# Designing a minibinder for a Pseudomonas P-II nitrogen regulator

On the P-II family nitrogen regulator from Pseudomonas, the binder covers an exposed β-strand edge, a largely nonpolar patch beside it and a stretch near the C-terminus. The binder itself has 79 residues and mixes helices with strands.

Target sequence: MKAEGITYLTDVALITCIVPVGRADLVIRAAQGMGAPGAIVYHASGIGPRERLGLLSIAIDAEKEVVSLLVAADYQDAVLEAIYHAANLNVPGAGMIYATPVEKVATYIPREMLKQENPS

Starting binder: SEILRFRVRIPREQAERLNLDMLLILLFLRLAAHGVSYVRVNDISARRVGESPDGIVELEVTVEFEGEVDERVRRALSN

The two are predicted to dock like this:
Amino acid sequence: MKAEGITYLTDVALITCIVPVGRADLVIRAAQGMGAPGAIVYHASGIGPRERLGLLSIAIDAEKEVVSLLVAADYQDAVLEAIYHAANLNVPGAGMIYATPVEKVATYIPREMLKQENPS
Amino acid sequence: SEILRFRVRIPREQAERLNLDMLLILLFLRLAAHGVSYVRVNDISARRVGESPDGIVELEVTVEFEGEVDERVRRALSN
Repeated sequence: MKAEGITYLTDVALITCIVPVGRADLVIRAAQGMGAPGAIVYHASGIGPRERLGLLSIAIDAEKEVVSLLVAADYQDAVLEAIYHAANLNVPGAGMIYATPVEKVATYIPREMLKQENPS
Repeated sequence: SEILRFRVRIPREQAERLNLDMLLILLFLRLAAHGVSYVRVNDISARRVGESPDGIVELEVTVEFEGEVDERVRRALSN
């Protein structure tokens, strides 16, 4: 039985938006309006997520929703700006948004998602 | 809530640097492959279940979803 090899995903950025509970839908709608392929909303509360979010990268003292979405690196600014405005992130306490470069993600990726890696 | 698990294979170096961002990316890639674009997650974690001689680590990722999930999510994570 032939094992499938690992594929590297490059040229993407992870956008993370942290908003109060109830505001994630605004973020999601803005991302969808920009054509982002999808999002994961992580419900974060209290103390438990600290190690999973990396110590000190996100301090979550109250209930928040963390919206994570993967976008093409050259599209990240447009998506970030759309979310920033839609969630009114210029208002104190409204939340924060940042983009994290994804150098490489290596994993088994279904064939349908490997169009740009498939020579045919 | 509903708890689902899936297996993923990654290089040992990535497994040793695993964090929440990486877990969410792994989940995102699995769900996107099955046409799932939006989920709400209460918790996500992983444990190492094996490693091949080539240094490829198999992880079991456990996801606690908020509420009941779409059938497509179940299919995406059932293998």

All structures and binding effects here are computed, and none has been checked by experiment. Each mutant is made from and compared with the current lead, the best design so far.

## Mutant 1

What happens on changing the binder's isoleucine 25 to glutamine and alanine 33 to arginine?

Prediction: A large loss of expected affinity. In the binder's second helix, Ile25 rests against target Leu14, Leu70, Val102 and Val105, and Ala33 against target Met113. The mutant cannot be placed reliably. A polar amide probably suits that greasy patch poorly, though either replacement could be responsible.

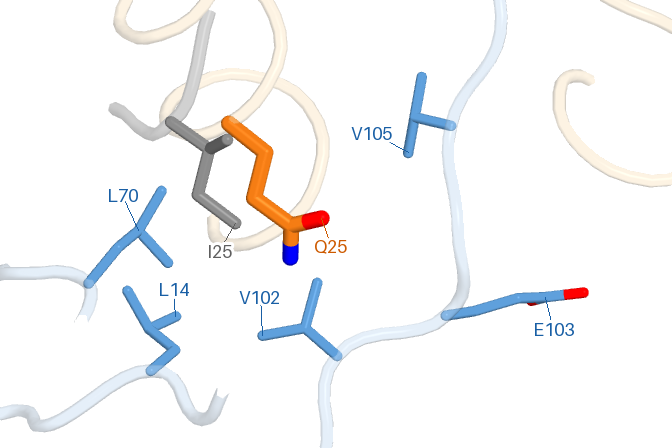
Isoleucine 25 (gray) to glutamine (orange), with target Leu14, Leu70, Val102 and Val105 in blue. In every panel, a dashed line is a polar contact in that particular model; a bond that most other predictions lack is treated as absent in the text.

## Mutant 2

How does that helix respond to leucine 24 to arginine with phenylalanine 28 to asparagine?

Prediction: Modeled affinity decreases sharply. Binder Leu24 grazes target Ile40 and Ser68, while Phe28 lies against target Pro37, Gly38 and Leu70. With no dependable model of the new complex, the two effects cannot be separated.

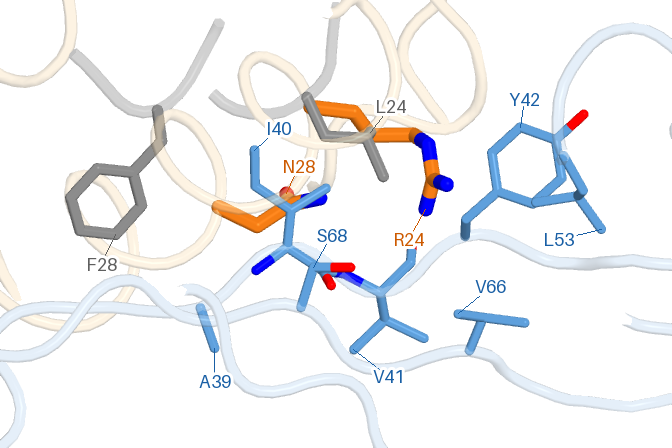
Leucine 24 to arginine and phenylalanine 28 to asparagine, overlaid on the earlier pose near target Ile40, Tyr42 and Ser68.

## Mutant 3

What about asparagine 19 to glutamate with leucine 27 to methionine?

Prediction: The pair is expected to hurt. Binder Asn19, in a loop, has no lasting target contact, and helical Leu27 touches target Ile40. The mutant's placement is uncertain, leaving the loss unexplained.

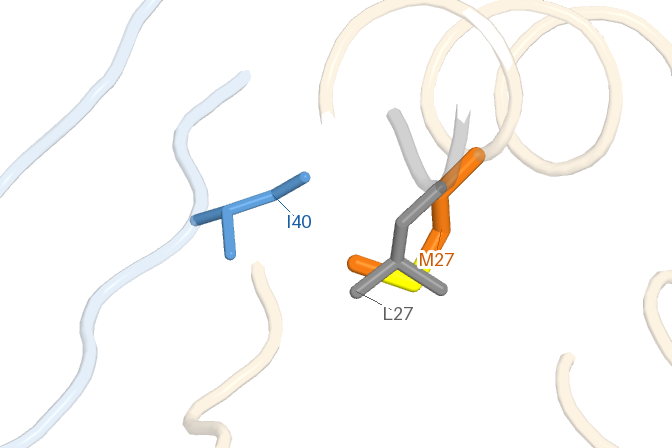
Leucine 27 to methionine, beside target Ile40.

## Mutant 4

What follows from valine 41 to tryptophan and isoleucine 56 to leucine?

Prediction: This mutant is predicted to bind worse. Val41, on the binder's second strand, touches target Ile40 and Tyr42 and forms backbone hydrogen bonds with target Val41 and His43. Third-strand Ile56 meets target Ile6. No reliable complex emerges; tryptophan may be too bulky for the paired strands.

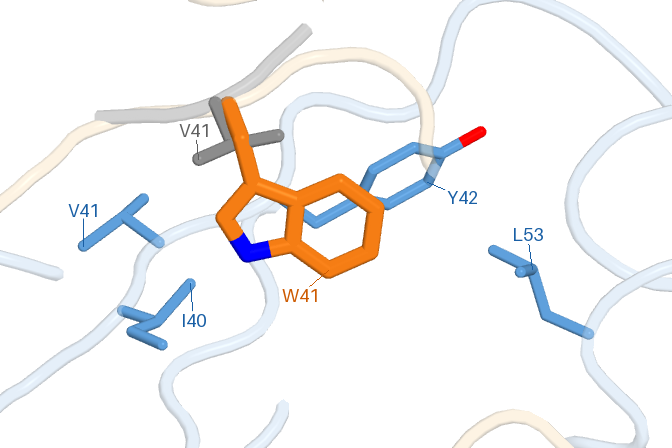
Valine 41 to tryptophan, near target Ile40, Tyr42 and Leu53.

## Mutant 5

And valine 41 to isoleucine alone?

Prediction: Computed affinity increases, making this the current lead. Binder Ile41 still touches target Ile40 and Tyr42, keeping the backbone bond to target Val41 but not His43. Binder Gln14 and Met22 gain contact with target Val105, while Ile25 leaves target Leu14. The extra carbon may subtly reseat the interface.

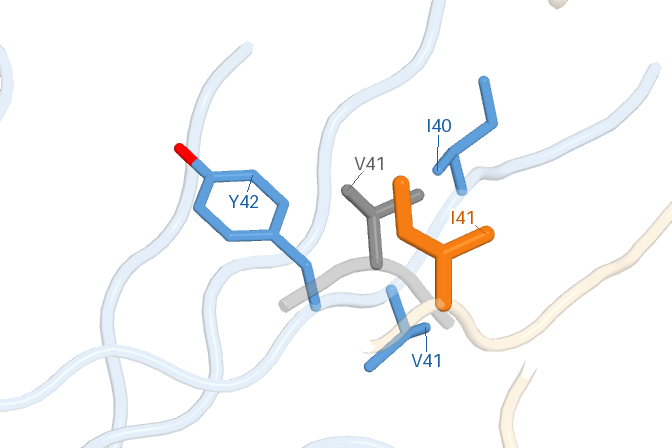
Valine 41 to isoleucine, with target Ile40, Val41 and Tyr42.

## Mutant 6

Does alanine 33 to valine make a difference?

Prediction: Expected binding is about the same, so the current lead stays. Binder Ala33 now has no stable partner. Valine reaches from the helix to target Pro110 and Met113, but these contacts apparently add little.

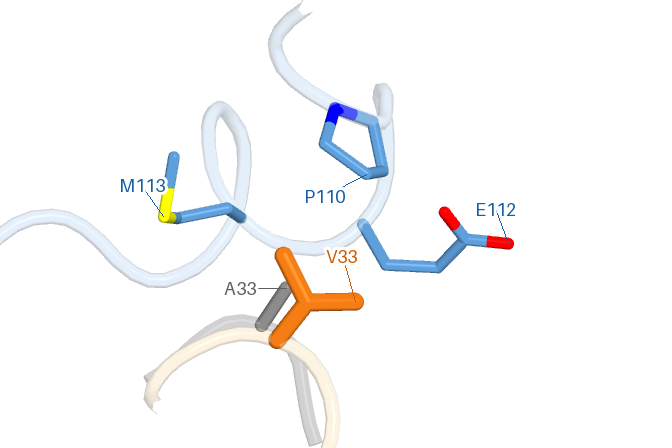
Alanine 33 to valine, near target Pro110 and Met113.

## Mutant 7

How do arginine 40 to tyrosine and isoleucine 41 to glutamate fare on the second strand?

Prediction: A loss in modeled affinity. Binder Tyr40 still touches target Val41 but lacks arginine's salt bridges to target Asp25 and Glu65. Binder Glu41 keeps isoleucine's contacts and pairs with target Arg50, while binder Asp21 loses its bridge to target Arg52. The new charge pair seemingly cannot repay those lost.

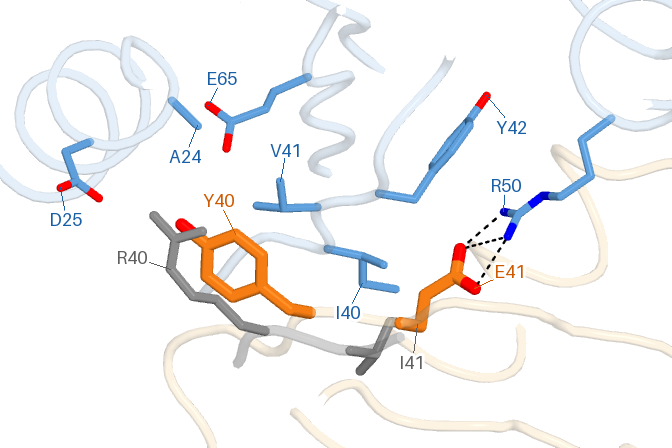
Arginine 40 to tyrosine and isoleucine 41 to glutamate, with target Asp25, Arg50 and Glu65.

## Mutant 8

What of arginine 40 to leucine with asparagine 79 to tyrosine?

Prediction: Expected affinity decreases. Leucine preserves the contact with target Val41 but cannot pair with target Asp25 or Glu65. Neither residue at the binder's terminal position 79 engages the target steadily, so the missing positive charge is the likelier cause.

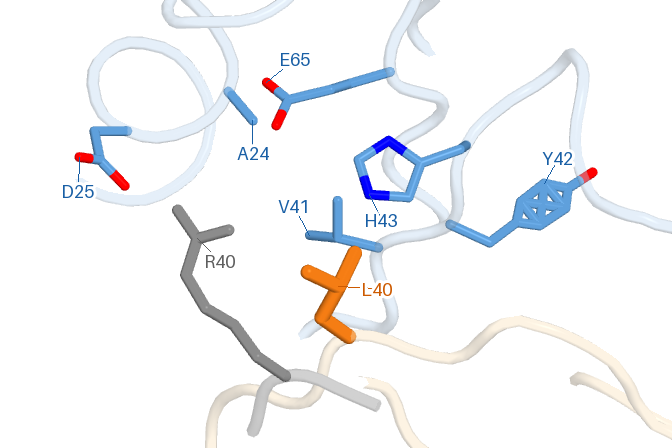
Arginine 40 to leucine, near target Asp25, Val41 and Glu65.

## Mutant 9

What does phenylalanine 28 to asparagine do by itself?

Prediction: It is expected to help, and joins the current lead. The binder shifts, and its Asn28 meets target Ile40 and Leu70. Binder Ile25 regains target Leu14, and Gln14 bonds to the backbone of target Lys104, although contacts with target Ala106 and Thr107 are lost. The smaller side chain may let the helix settle differently. In hindsight, Arg24 becomes the main suspect in mutant 2.

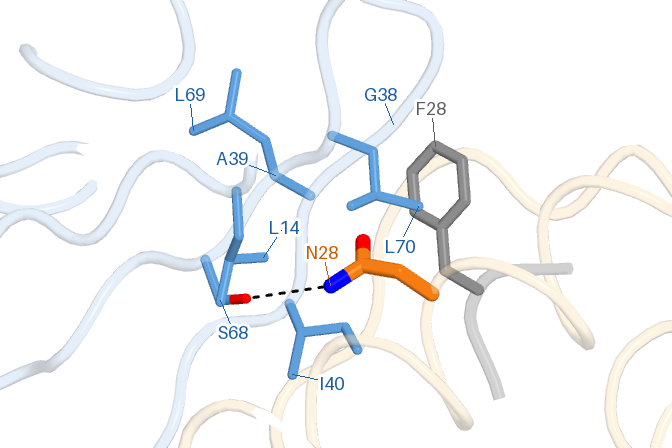
Phenylalanine 28 to asparagine, with target Gly38, Ile40 and Leu70.

## Mutant 10

Where do valine 39 to glutamate and isoleucine 56 to tyrosine take the design?

Prediction: To a large predicted loss, with no trustworthy bound arrangement. In the current lead, Val39 pairs its backbone with target Ala39 and Val41 and covers target Ile40, while Ile56 touches target Ile6. Burying a charge there could disrupt strand pairing, though tyrosine may contribute.

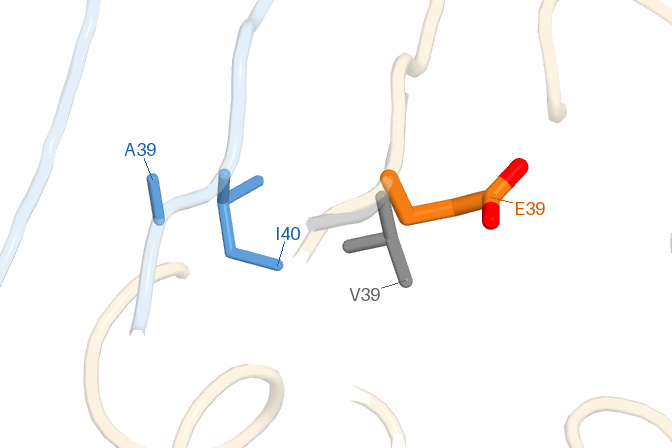
Valine 39 to glutamate, beside target Ala39 and Ile40.

## Mutant 11

What if two strand residues trade places, valine 39 to isoleucine and isoleucine 41 to valine?

Prediction: The swap is expected to hurt. Both still touch target Ile40, and binder Val41 even restores the backbone bond to target His43. The contacts do not explain the decline, though it agrees with the earlier preference for Ile41.

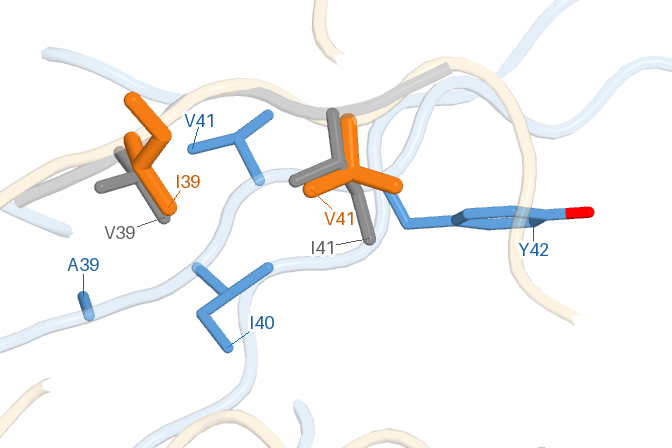
Valine 39 to isoleucine and isoleucine 41 to valine, along target Ala39 through Tyr42.

## Mutant 12

How does arginine 48 to proline affect binding?

Prediction: Computed affinity decreases. Neither residue holds a target contact. Proline lacks a backbone amide hydrogen, so it may disturb the binder's second strand and act indirectly.

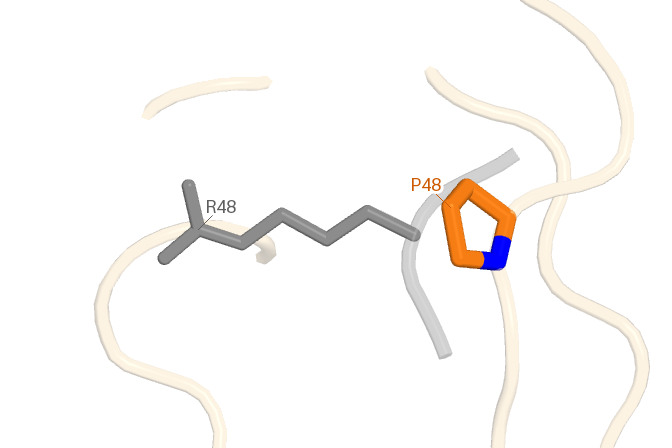
Arginine 48 to proline, with no target residue close by.

## Mutant 13

What comes of arginine 9 to proline with leucine 29 to isoleucine?

Prediction: A gain in expected affinity, and both replacements carry forward. On the binder's first strand, Pro9 keeps arginine's contact with target Tyr108 and adds target Ile6. Helical Ile29 retains target Leu9 but gives up Leu70, and binder Gln14 loses its bond to target Lys104. Proline's nonpolar ring may suit its neighbors, but neither replacement is tested alone.

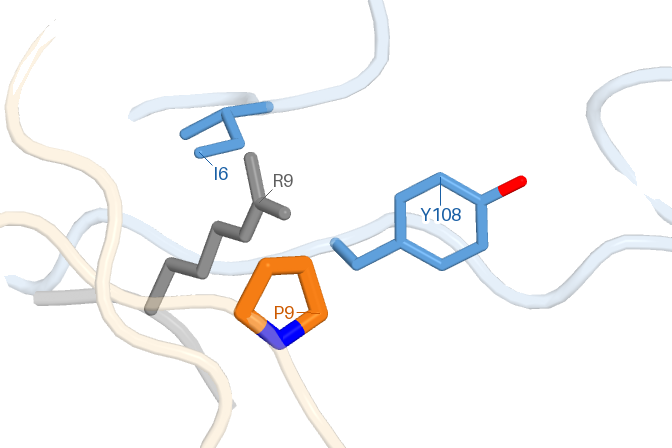
Arginine 9 to proline, with target Ile6 and Tyr108.

## Mutant 14

What is the effect of leucine 18 to tryptophan plus tyrosine 38 to valine?

Prediction: Modeled affinity holds roughly level, and neither is kept. Binder loop position 18 finds no steady partner either way. On the strand, Val38 keeps target Ile28 but loses Ala39, suggesting that the aromatic ring is dispensable.

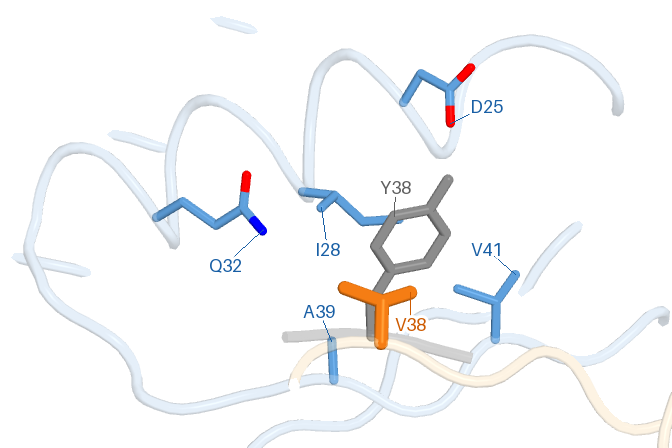
Tyrosine 38 to valine, near target Ile28 and Ala39.

## Mutant 15

How about isoleucine 41 to valine with asparagine 42 to arginine?

Prediction: The mutant is predicted to bind far worse. Binder Val41 exchanges target Ile47 for Tyr42 and bonds to target His43, while position 42 only brushes the target before and after. Elsewhere the bond to target Lys104 returns, but binder Ile25, Asp43 and Ile56 lose target Val105, Gly48 and Ile6, respectively. The pair may unsettle the wider interface.

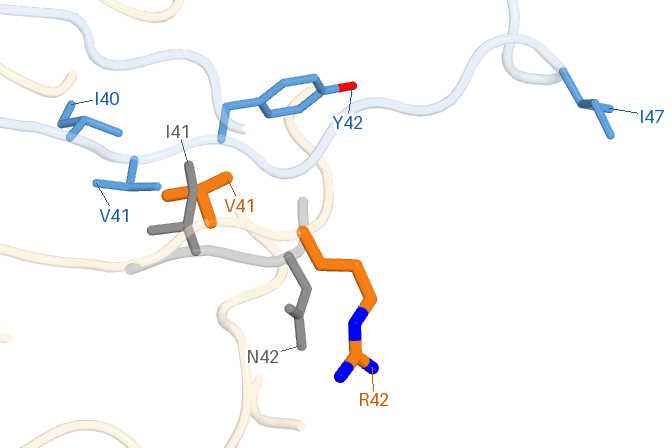
Isoleucine 41 to valine and asparagine 42 to arginine, with target Ile40, Tyr42 and Ile47.

## Mutant 16

What do leucine 27 to methionine and asparagine 28 to histidine do together?

Prediction: Expected affinity increases, and both enter the current lead. Binder Met27 touches target Ile40 as leucine does. His28 keeps target Ile40 and Leu70, adds Ala39, Ser68 and Leu69, and hydrogen-bonds to both the backbone and side chain of that serine. A compact polar ring plausibly combines packing with bonding, though methionine's share is unknown.

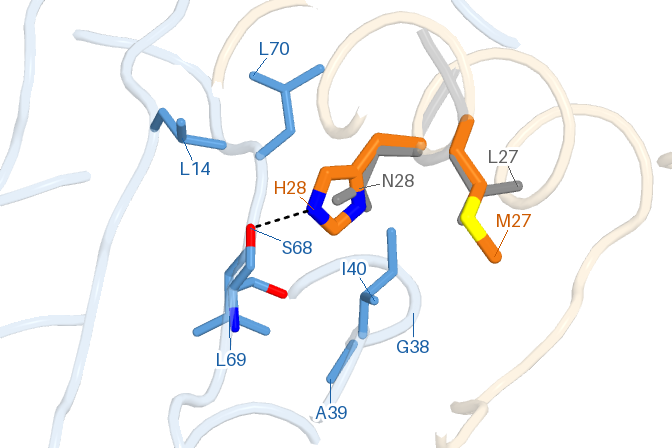
Leucine 27 to methionine and asparagine 28 to histidine, with target Ile40, Ser68 and Leu70.

## Mutant 17

Does serine 37 to valine alter the picture?

Prediction: Computed binding is essentially unchanged, so serine stays. This binder loop residue bonds to target Ala39 backbone to backbone, which either amino acid can do.

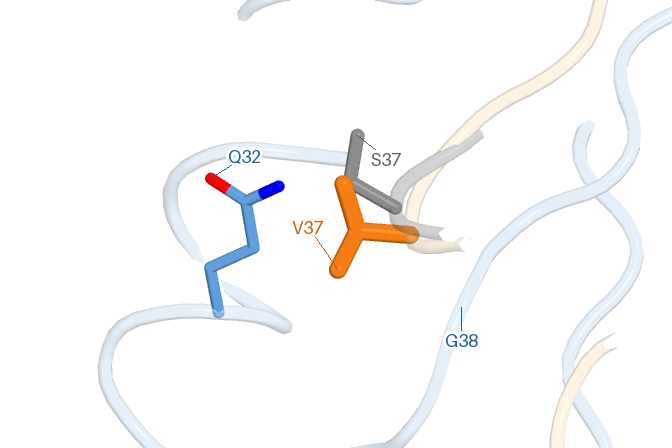
Serine 37 to valine, near target Gln32 and Gly38.

## Mutant 18

How do leucine 24 to valine and isoleucine 41 to leucine compare with the current lead?

Prediction: They are expected to hurt. Binder Leu24 now sits against target Ile40 and Tyr42, which the shorter valine scarcely reaches. Binder Leu41 keeps isoleucine's contacts, so looser helix packing is a plausible cause, though shape at 41 may also matter.

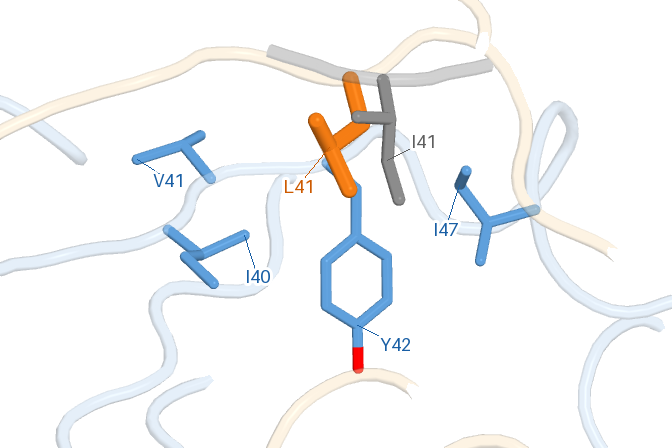
Isoleucine 41 to leucine, with target Ile40, Val41 and Tyr42.

## Mutant 19

What results from proline 9 to phenylalanine and methionine 27 to leucine?

Prediction: Little change in expected affinity, and the current lead stands. Binder Phe9 keeps target Tyr108 and trades contact with target Ile6 for backbone hydrogen bonds to Thr107 and Tyr108, perhaps an even exchange. Either residue at binder position 27 covers target Ile40.

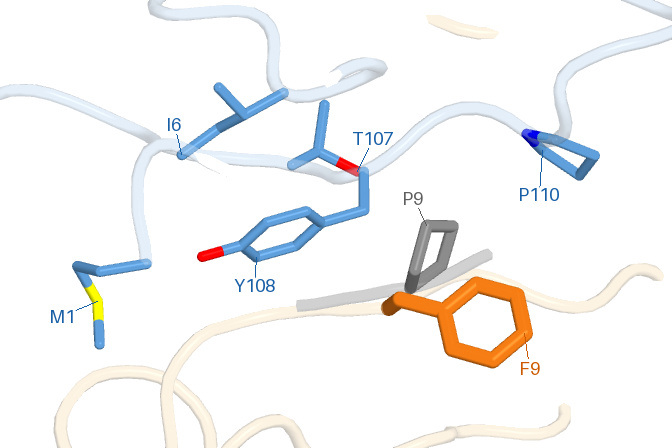
Proline 9 to phenylalanine, near target Ile6, Thr107 and Tyr108.

## What this target wants from a binder

The best design is mutant 16, predicted to bind far better than the start. It carries Pro9, Met27, His28, Ile29 and Ile41.

Final binder: SEILRFRVPIPREQAERLNLDMLLILMHIRLAAHGVSYVRINDISARRVGESPDGIVELEVTVEFEGEVDERVRRALSN

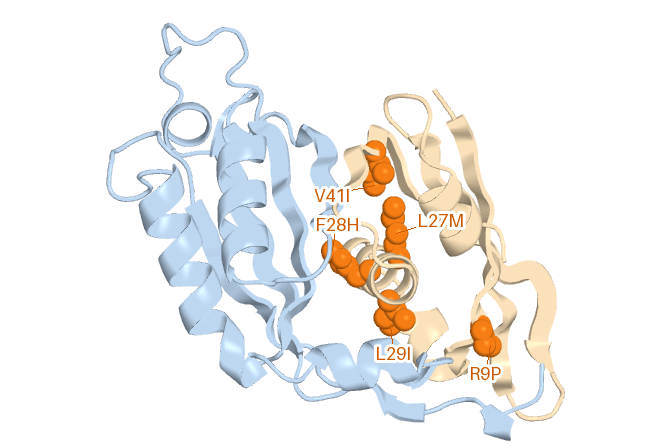
The final complex, with the target pale blue, the binder pale orange and side chains that differ from the start as orange spheres.

The predictions favor a binder whose residues 37 to 41 pair with the backbone of target Ala39 and Val41. Branched, nonpolar Val39 and Ile41 on the binder cover target Ile40, and positively charged Arg40 reaches target Asp25 and Glu65.

On the binder's second helix, they favor nonpolar side chains: Leu24 against target Ile40 and Tyr42, Ile25 in the patch around target Leu70 and Val105, methionine or leucine at 27, and Ile29 against target Leu9. Position 28 appears to suit a compact polar residue, with histidine bonding to target Ser68. On the first strand, Pro9 fits against target Ile6 and Tyr108.

The modeled losses, mostly from paired replacements, argue against charge at binder positions 24, 39 and 41, polarity at 25, great bulk at 41, removing Arg40, combining Val41 with Arg42, and proline at 48. Valine at 33, 37 or 38 appears tolerated but brings no predicted gain.